Substitutions in a minibinder against a diguanylate cyclase domain

The target was a diguanylate cyclase (GGDEF) domain-containing protein from Clostridiaceae.

Target sequence: MIKSIEGLVSEKAFSEILEEKVRACTNEITVAKLDIDNFETVNRFYGEFTGDQVIRKLAHVLKNNLSPDHVICRTTKNEFNVMMDATPLETGALMMEEIRAYFDEHLLLIGDPPKEMTIRFSAGIAAYPQNGKTAEMLMSAADHAMKLAKKQGKNQIQIARNDDWVEKKIVIRQESAWRLNQLSRQMDKTEAGLLREALQDLLNKYDQRAT

Starting binder: MFELEISASDSISERLRKLREFFREIRKKIGDDQLTRLRRLKLLILRLAFQSNSDVRIRIVVR

All structures and binding outcomes here are computed predictions, with no experiment behind them.

The first variant combined Arg17→Asp and Leu19→Gln in the binder's first helix with Leu46→Val in its second. Arg17 had grazed the target's Glu97 and Arg100, Leu19 had brushed Leu94, and Leu46 had rested against Glu90 and Leu94. The predicted grip loosened sharply, and the starting design remained the running best. No reliable binding arrangement emerged. Reduced nonpolar cover for Leu94 may have contributed, though no substitution could be blamed individually.

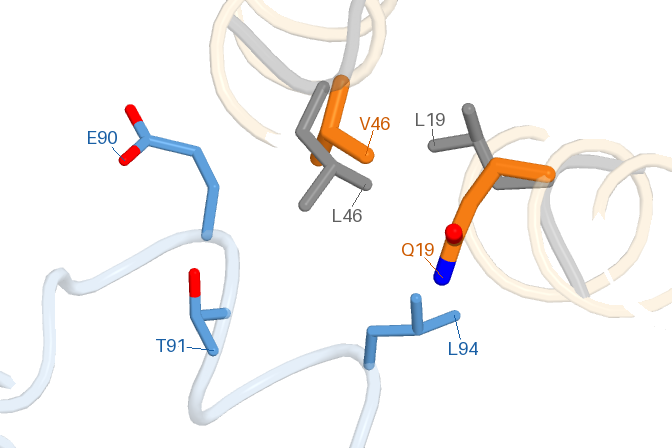
Leu46→Val and Leu19→Gln near the target's Glu90, Thr91 and Leu94, with old side chains gray, new ones orange and target residues blue. The close-ups each come from a single predicted structure, whose polar contacts are dashed; only those that persist from model to model count as bonds in the text.

Glu25→Ala changed a first-helix residue with no lasting target contact. Predicted engagement remained about steady, and the substitution was not kept. Alanine made no lasting contact either, suggesting that this position lay outside the interface.

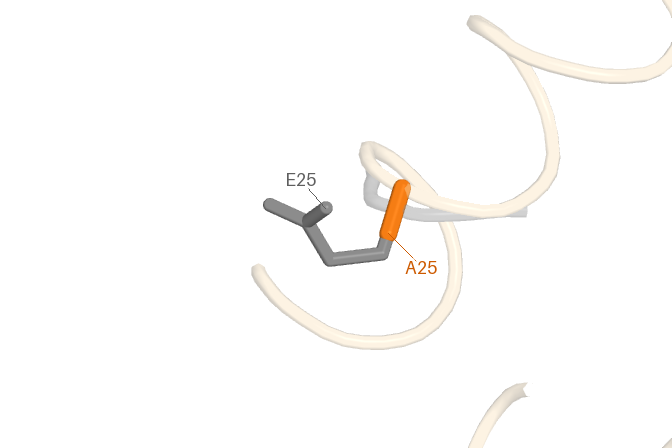
Glu25→Ala, with no target residue near enough to draw.

Ser54→Glu put a charge on a binder loop, where serine had not consistently touched the target. The binding prediction was essentially unchanged, so the running best stood. The glutamate also found no partner, which probably explained its lack of effect.

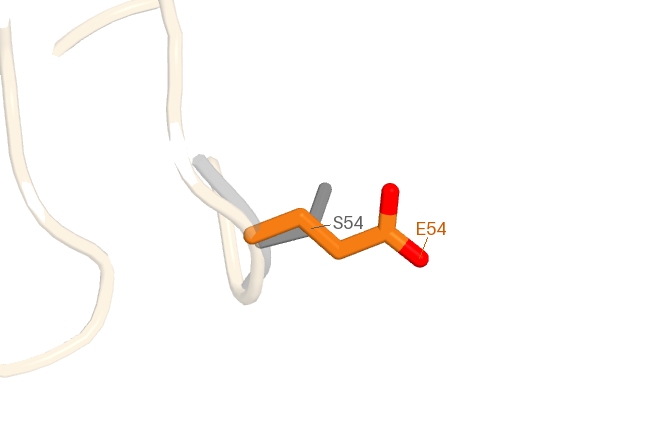
Ser54→Glu, with no target residue within drawing range.

Leu16→Asn, Leu43→Met and Arg47→Gln came together. In the first helix, Leu16 had nestled against the target's Ala93, Glu97 and Ile157. In the second, Leu43 had met Pro88, and Arg47 had formed salt bridges with Glu28 and Glu90. Taking on these substitutions brought a large predicted loss of binding, and they were dropped. The binder settled in a different orientation, with Asn16 and Met43 disengaged and Gln47 hydrogen bonding to the backbone of the target's Ile157 and Ile159. Those bonds apparently could not replace the lost packing and charge pairing.

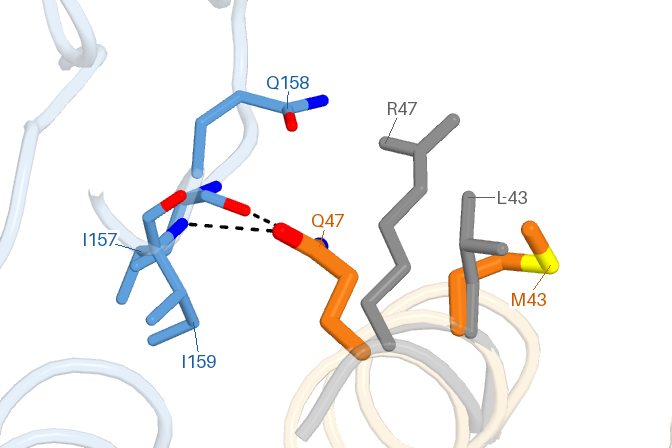
Arg47→Gln and Leu43→Met with the target's Ile157, Gln158 and Ile159, the old binder overlaid on the new pose.

Leu16→Arg altered only the leucine lying against the target's Ala93, Glu97 and Ile157. Predicted binding deteriorated greatly relative to the running best, which was retained. The binder could no longer be placed with confidence. Despite the nearby glutamate, this site probably needed nonpolar packing that a long, charged side chain could not supply.

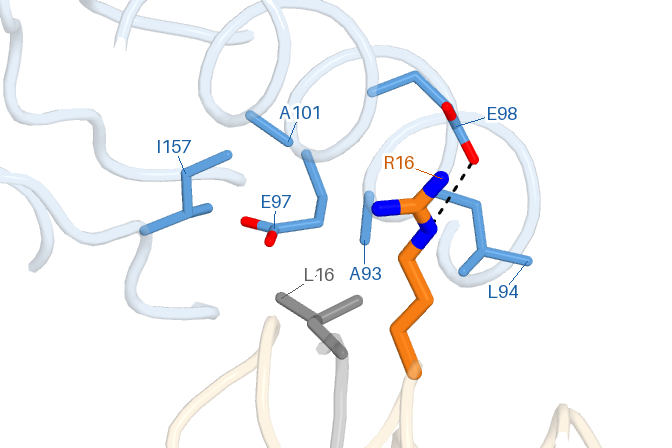
Leu16→Arg among the target's Ala93, Leu94, Glu97 and Ile157.

Phe50→Glu replaced a second-helix ring that had leaned on the target's Glu90, Ala93 and Ile159. The binder was predicted to bind far worse, and the variant was set aside. No dependable complex was found. Glutamate likely both removed hydrophobic contact and brought a repelling charge toward Glu90.

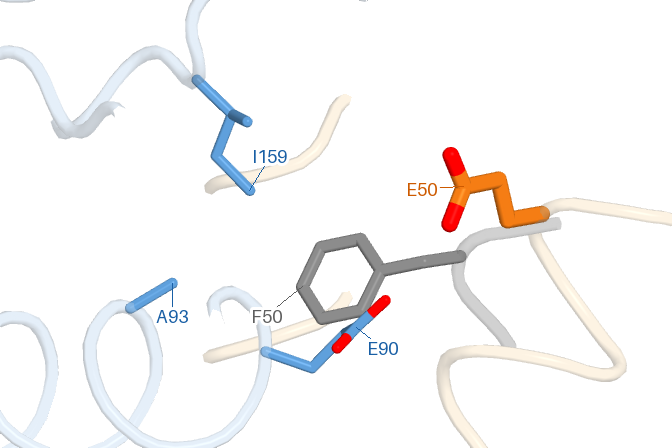
Phe50→Glu beside the target's Glu90, Ala93 and Ile159.

Arg20→His changed a first-helix residue that had stretched along the target's Glu97, Glu98 and Ala101 to form a salt bridge with Glu105. The modelled grip loosened severely, leaving the running best in place. Without a trustworthy structure the cause was unclear. The salt bridge may have been missed, or the rigid ring may have fitted poorly against the target helix.

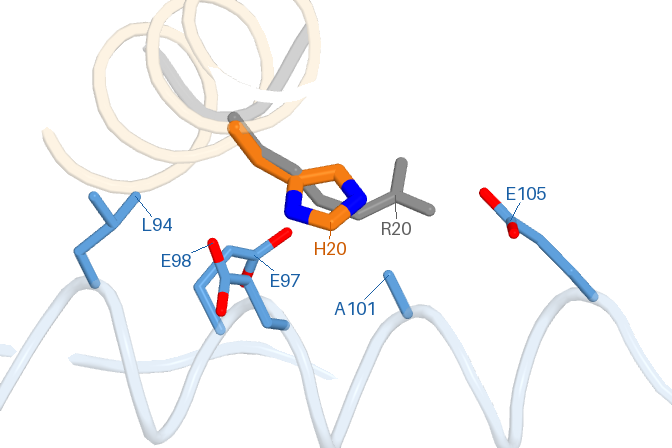
Arg20→His facing the target's Glu97, Glu98, Ala101 and Glu105.

Phe23→Gly removed a first-helix side chain that had covered the target's Leu94. Predicted engagement faded drastically, and the substitution was discarded. No convincing arrangement remained. Glycine offers no side chain for packing and tends to destabilize helices, and either effect could have mattered.

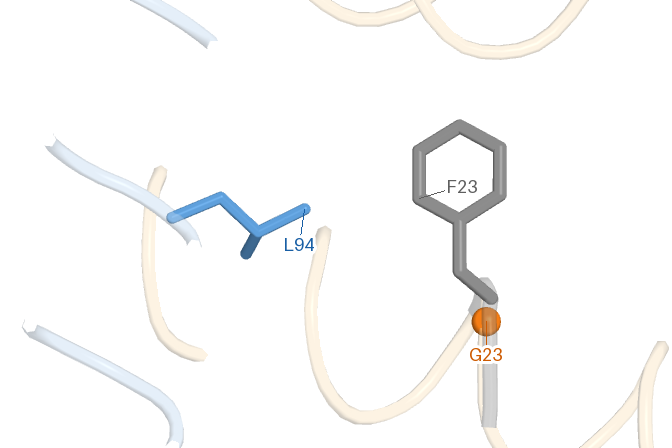
Phe23→Gly opposite the target's Leu94.

Ser13→Pro, Arg17→Lys and Arg20→Ala all fell in the first helix. Ser13 had skimmed the target's Gln156 and Ile157, Arg17 had lightly met Glu97 and Arg100, and Arg20 had run along Glu97, Glu98 and Ala101 to Glu105. The prediction was for improved binding, and this variant became the running best, carrying all three substitutions forward.

Pro13 now sat against the target's Gln156 and Gln158, while Lys17 lay near the like charge of Arg100. Ala20 only grazed Leu94, Glu97 and Glu98. Proline, often tolerated at the start of a helix, may have added useful packing, but no substitution could take sole credit. Arg20's salt bridge was dispensable in this combination, which made poor fit the more plausible explanation for the histidine result.

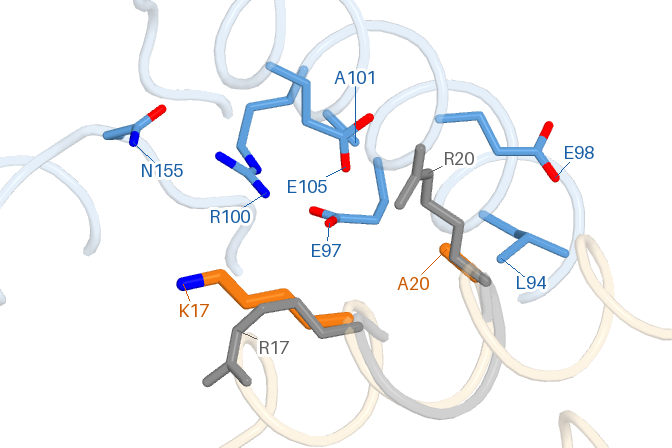
Arg20→Ala and Arg17→Lys near the target's Glu97, Glu98, Arg100 and Glu105.

Arg47→Lys exchanged the second-helix residue that had paired with the target's Glu28 and Glu90. Adopting it produced no appreciable change in predicted binding, and the running best kept arginine. Lysine held on to Glu90 through packing and a salt bridge but lost Glu28, suggesting that the Glu28 bridge added little.

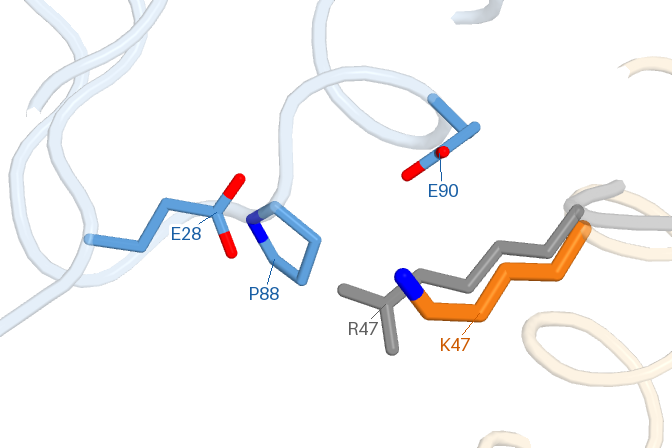
Arg47→Lys with the target's Glu28, Pro88 and Glu90.

Leu16→Ala, Lys17→Phe and Phe23→Leu reworked the first helix. Leu16 had contacted the target's Ala93, Glu97 and Ile157, Lys17 had been near Arg100, and Phe23 had lain over Leu94. Computed binding deteriorated steeply, and none of these was kept. The variant had no reliable placement. Shrinking residues 16 and 23 together may have left gaps in the hydrophobic contact, though the part played by Phe17 was unknown.

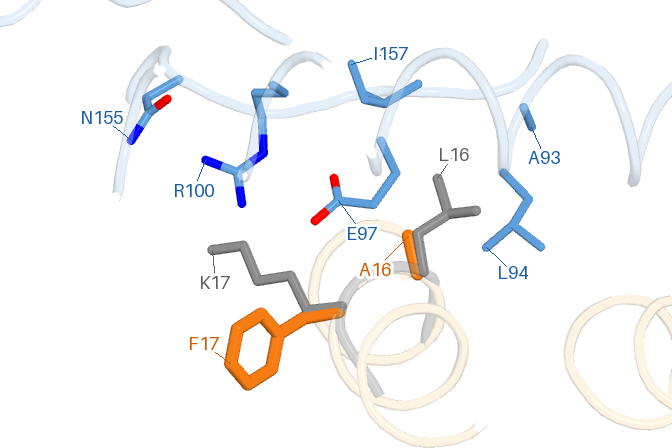
Leu16→Ala and Lys17→Phe near the target's Ala93, Glu97, Arg100 and Ile157.

Leu16→Asn, Leu43→Val and Phe50→Asn involved both helices. Leu16 had pressed on the target's Ala93, Glu97 and Ile157, Leu43 on Pro88, and Phe50 on Glu90 and Ile159. The binder was expected to bind much worse, so the running best held. No credible complex emerged. Polar amides at 16 and 50 were probably poor partners for the target's isoleucines, consistent with the earlier charged replacements.

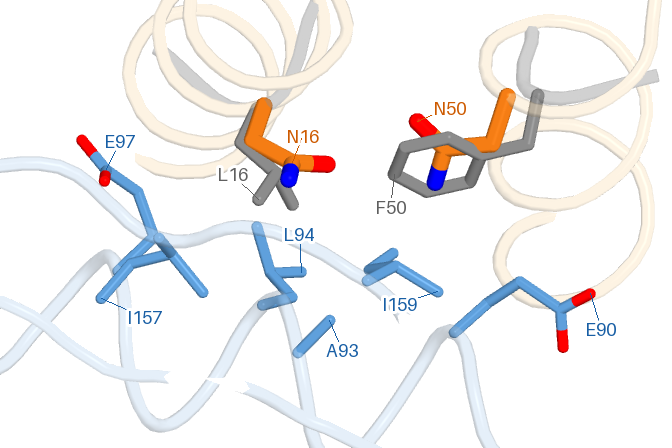
Leu16→Asn and Phe50→Asn beside the target's Glu90, Ala93, Ile157 and Ile159.

The next variant joined Ile12→Thr in the first helix with Leu43→Gly and Leu46→Phe in the second. Ile12 had touched the target's Ile159, Leu43 had met Pro88, and Leu46 had spanned Glu90 and Leu94. The predicted grip loosened greatly, and the variant was not pursued.

Thr12 still reached the target's Ile159, Phe46 added contact with Ala93, and Ala20 settled against Glu97. However, Gly43 left Pro88 uncovered, and the binder's unchanged Arg47 lost both Glu28 and Glu90. These losses likely outweighed the gains, showing how substitutions can disturb a neighbor's contacts.

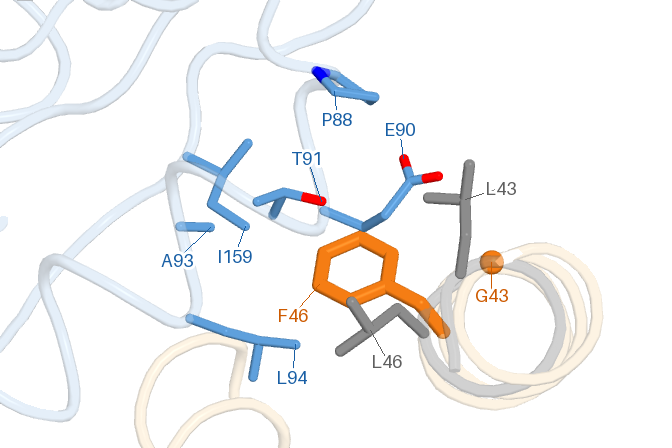
Leu46→Phe and Leu43→Gly with the target's Pro88, Glu90, Ala93 and Leu94.

Lys17→Leu, Leu19→Lys and Phe23→Ser returned to the first helix. Lys17 had been close to the target's Arg100, Leu19 had brushed Leu94, and Phe23 had packed against that same leucine. Modelled engagement fell away sharply, and the running best was unchanged. The binder could not be positioned reliably. Surrounding Leu94 with polar side chains probably cost more than any relief of repulsion near Arg100 could repay.

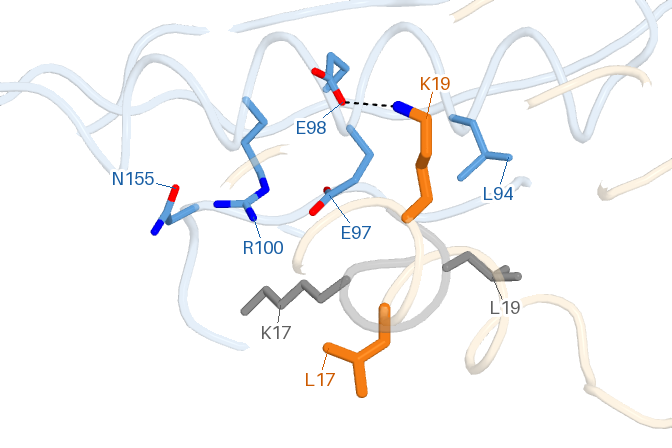
Lys17→Leu and Leu19→Lys near the target's Leu94, Glu97 and Arg100.

Lys17→Tyr, Leu19→Ala and Phe23→Leu altered the same residues, the first near the target's Arg100 and the others touching Leu94. The prediction was for greatly weakened binding, and these substitutions were left behind. Again no dependable structure formed. Residues 19 and 23 stayed nonpolar, so their size may also have mattered, although Tyr17 could have been responsible.

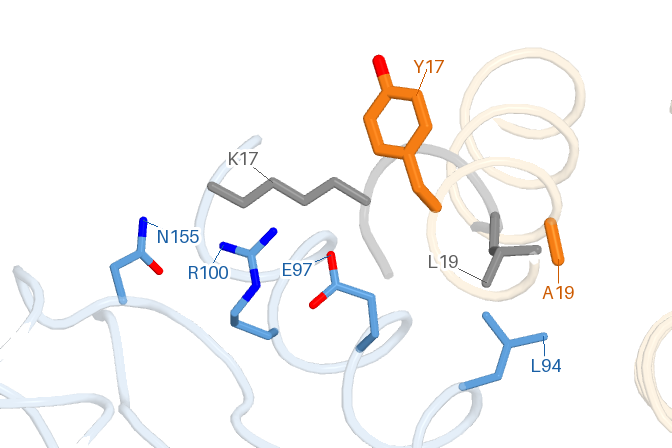
Lys17→Tyr and Leu19→Ala near the target's Leu94, Glu97 and Arg100.

Phe50→Leu replaced the second-helix ring resting on the target's Glu90 and Ile159. Taking it on gave a large improvement in predicted binding, and the variant became the running best. Leucine touched the same residues, so the contacts alone did not explain the gain. It may have fitted more comfortably while preserving the hydrophobic character that glutamate and asparagine lacked.

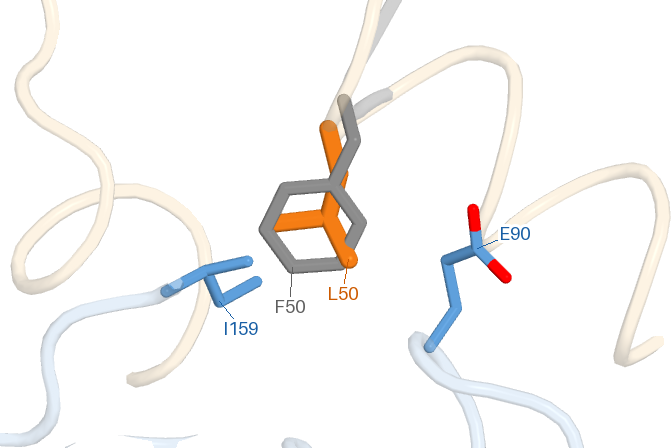
Phe50→Leu against the target's Glu90 and Ile159, the old binder overlaid on the new pose.

The best design overall carried Ser13→Pro, Arg17→Lys, Arg20→Ala and Phe50→Leu. It had a confidently modelled interface and was predicted to bind far better than the starting binder.

Final binder: MFELEISASDSIPERLKKLAEFFREIRKKIGDDQLTRLRRLKLLILRLALQSNSDVRIRIVVR

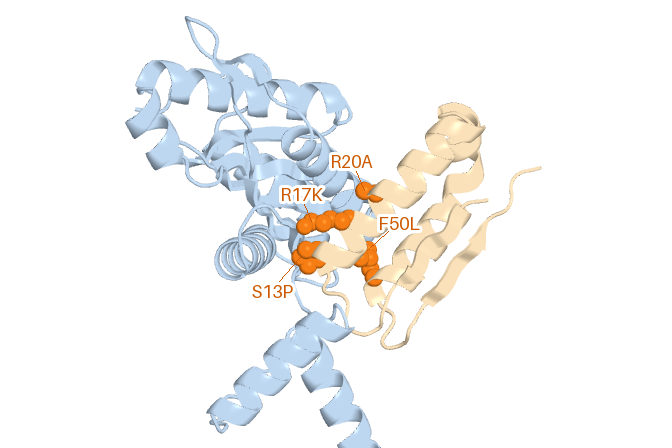
The final complex, with the target pale blue, the binder pale orange and the side chains that differ from the start as orange spheres.

Against this target, the predictions favored a hydrophobic center. The binder's Leu16 met the target's Ala93 and Ile157, Phe23 and Leu46 covered Leu94, Ile12 and Leu50 met Ile159, and Leu43 met Pro88. Single substitutions supported the importance of positions 16, 23 and 50, with leucine preferred to phenylalanine at 50. Evidence for the others came only from combinations, as did support for proline at 13 with lysine at 17 and alanine at 20.

Around that center, the favored design answered the target's glutamates with positive or polar side chains. The binder's Arg24 paired with Glu105, Arg27 with Glu98 and Arg47 with Glu90, which also received a hydrogen bond from Gln51. Lysine served about equally at 47, and positions 25 and 54 tolerated the changes tried. The predictions argued against charged or polar residues at 16 and 50, histidine at 20, smaller side chains at 23, and combinations that stripped contact from the target's Pro88 and Glu90.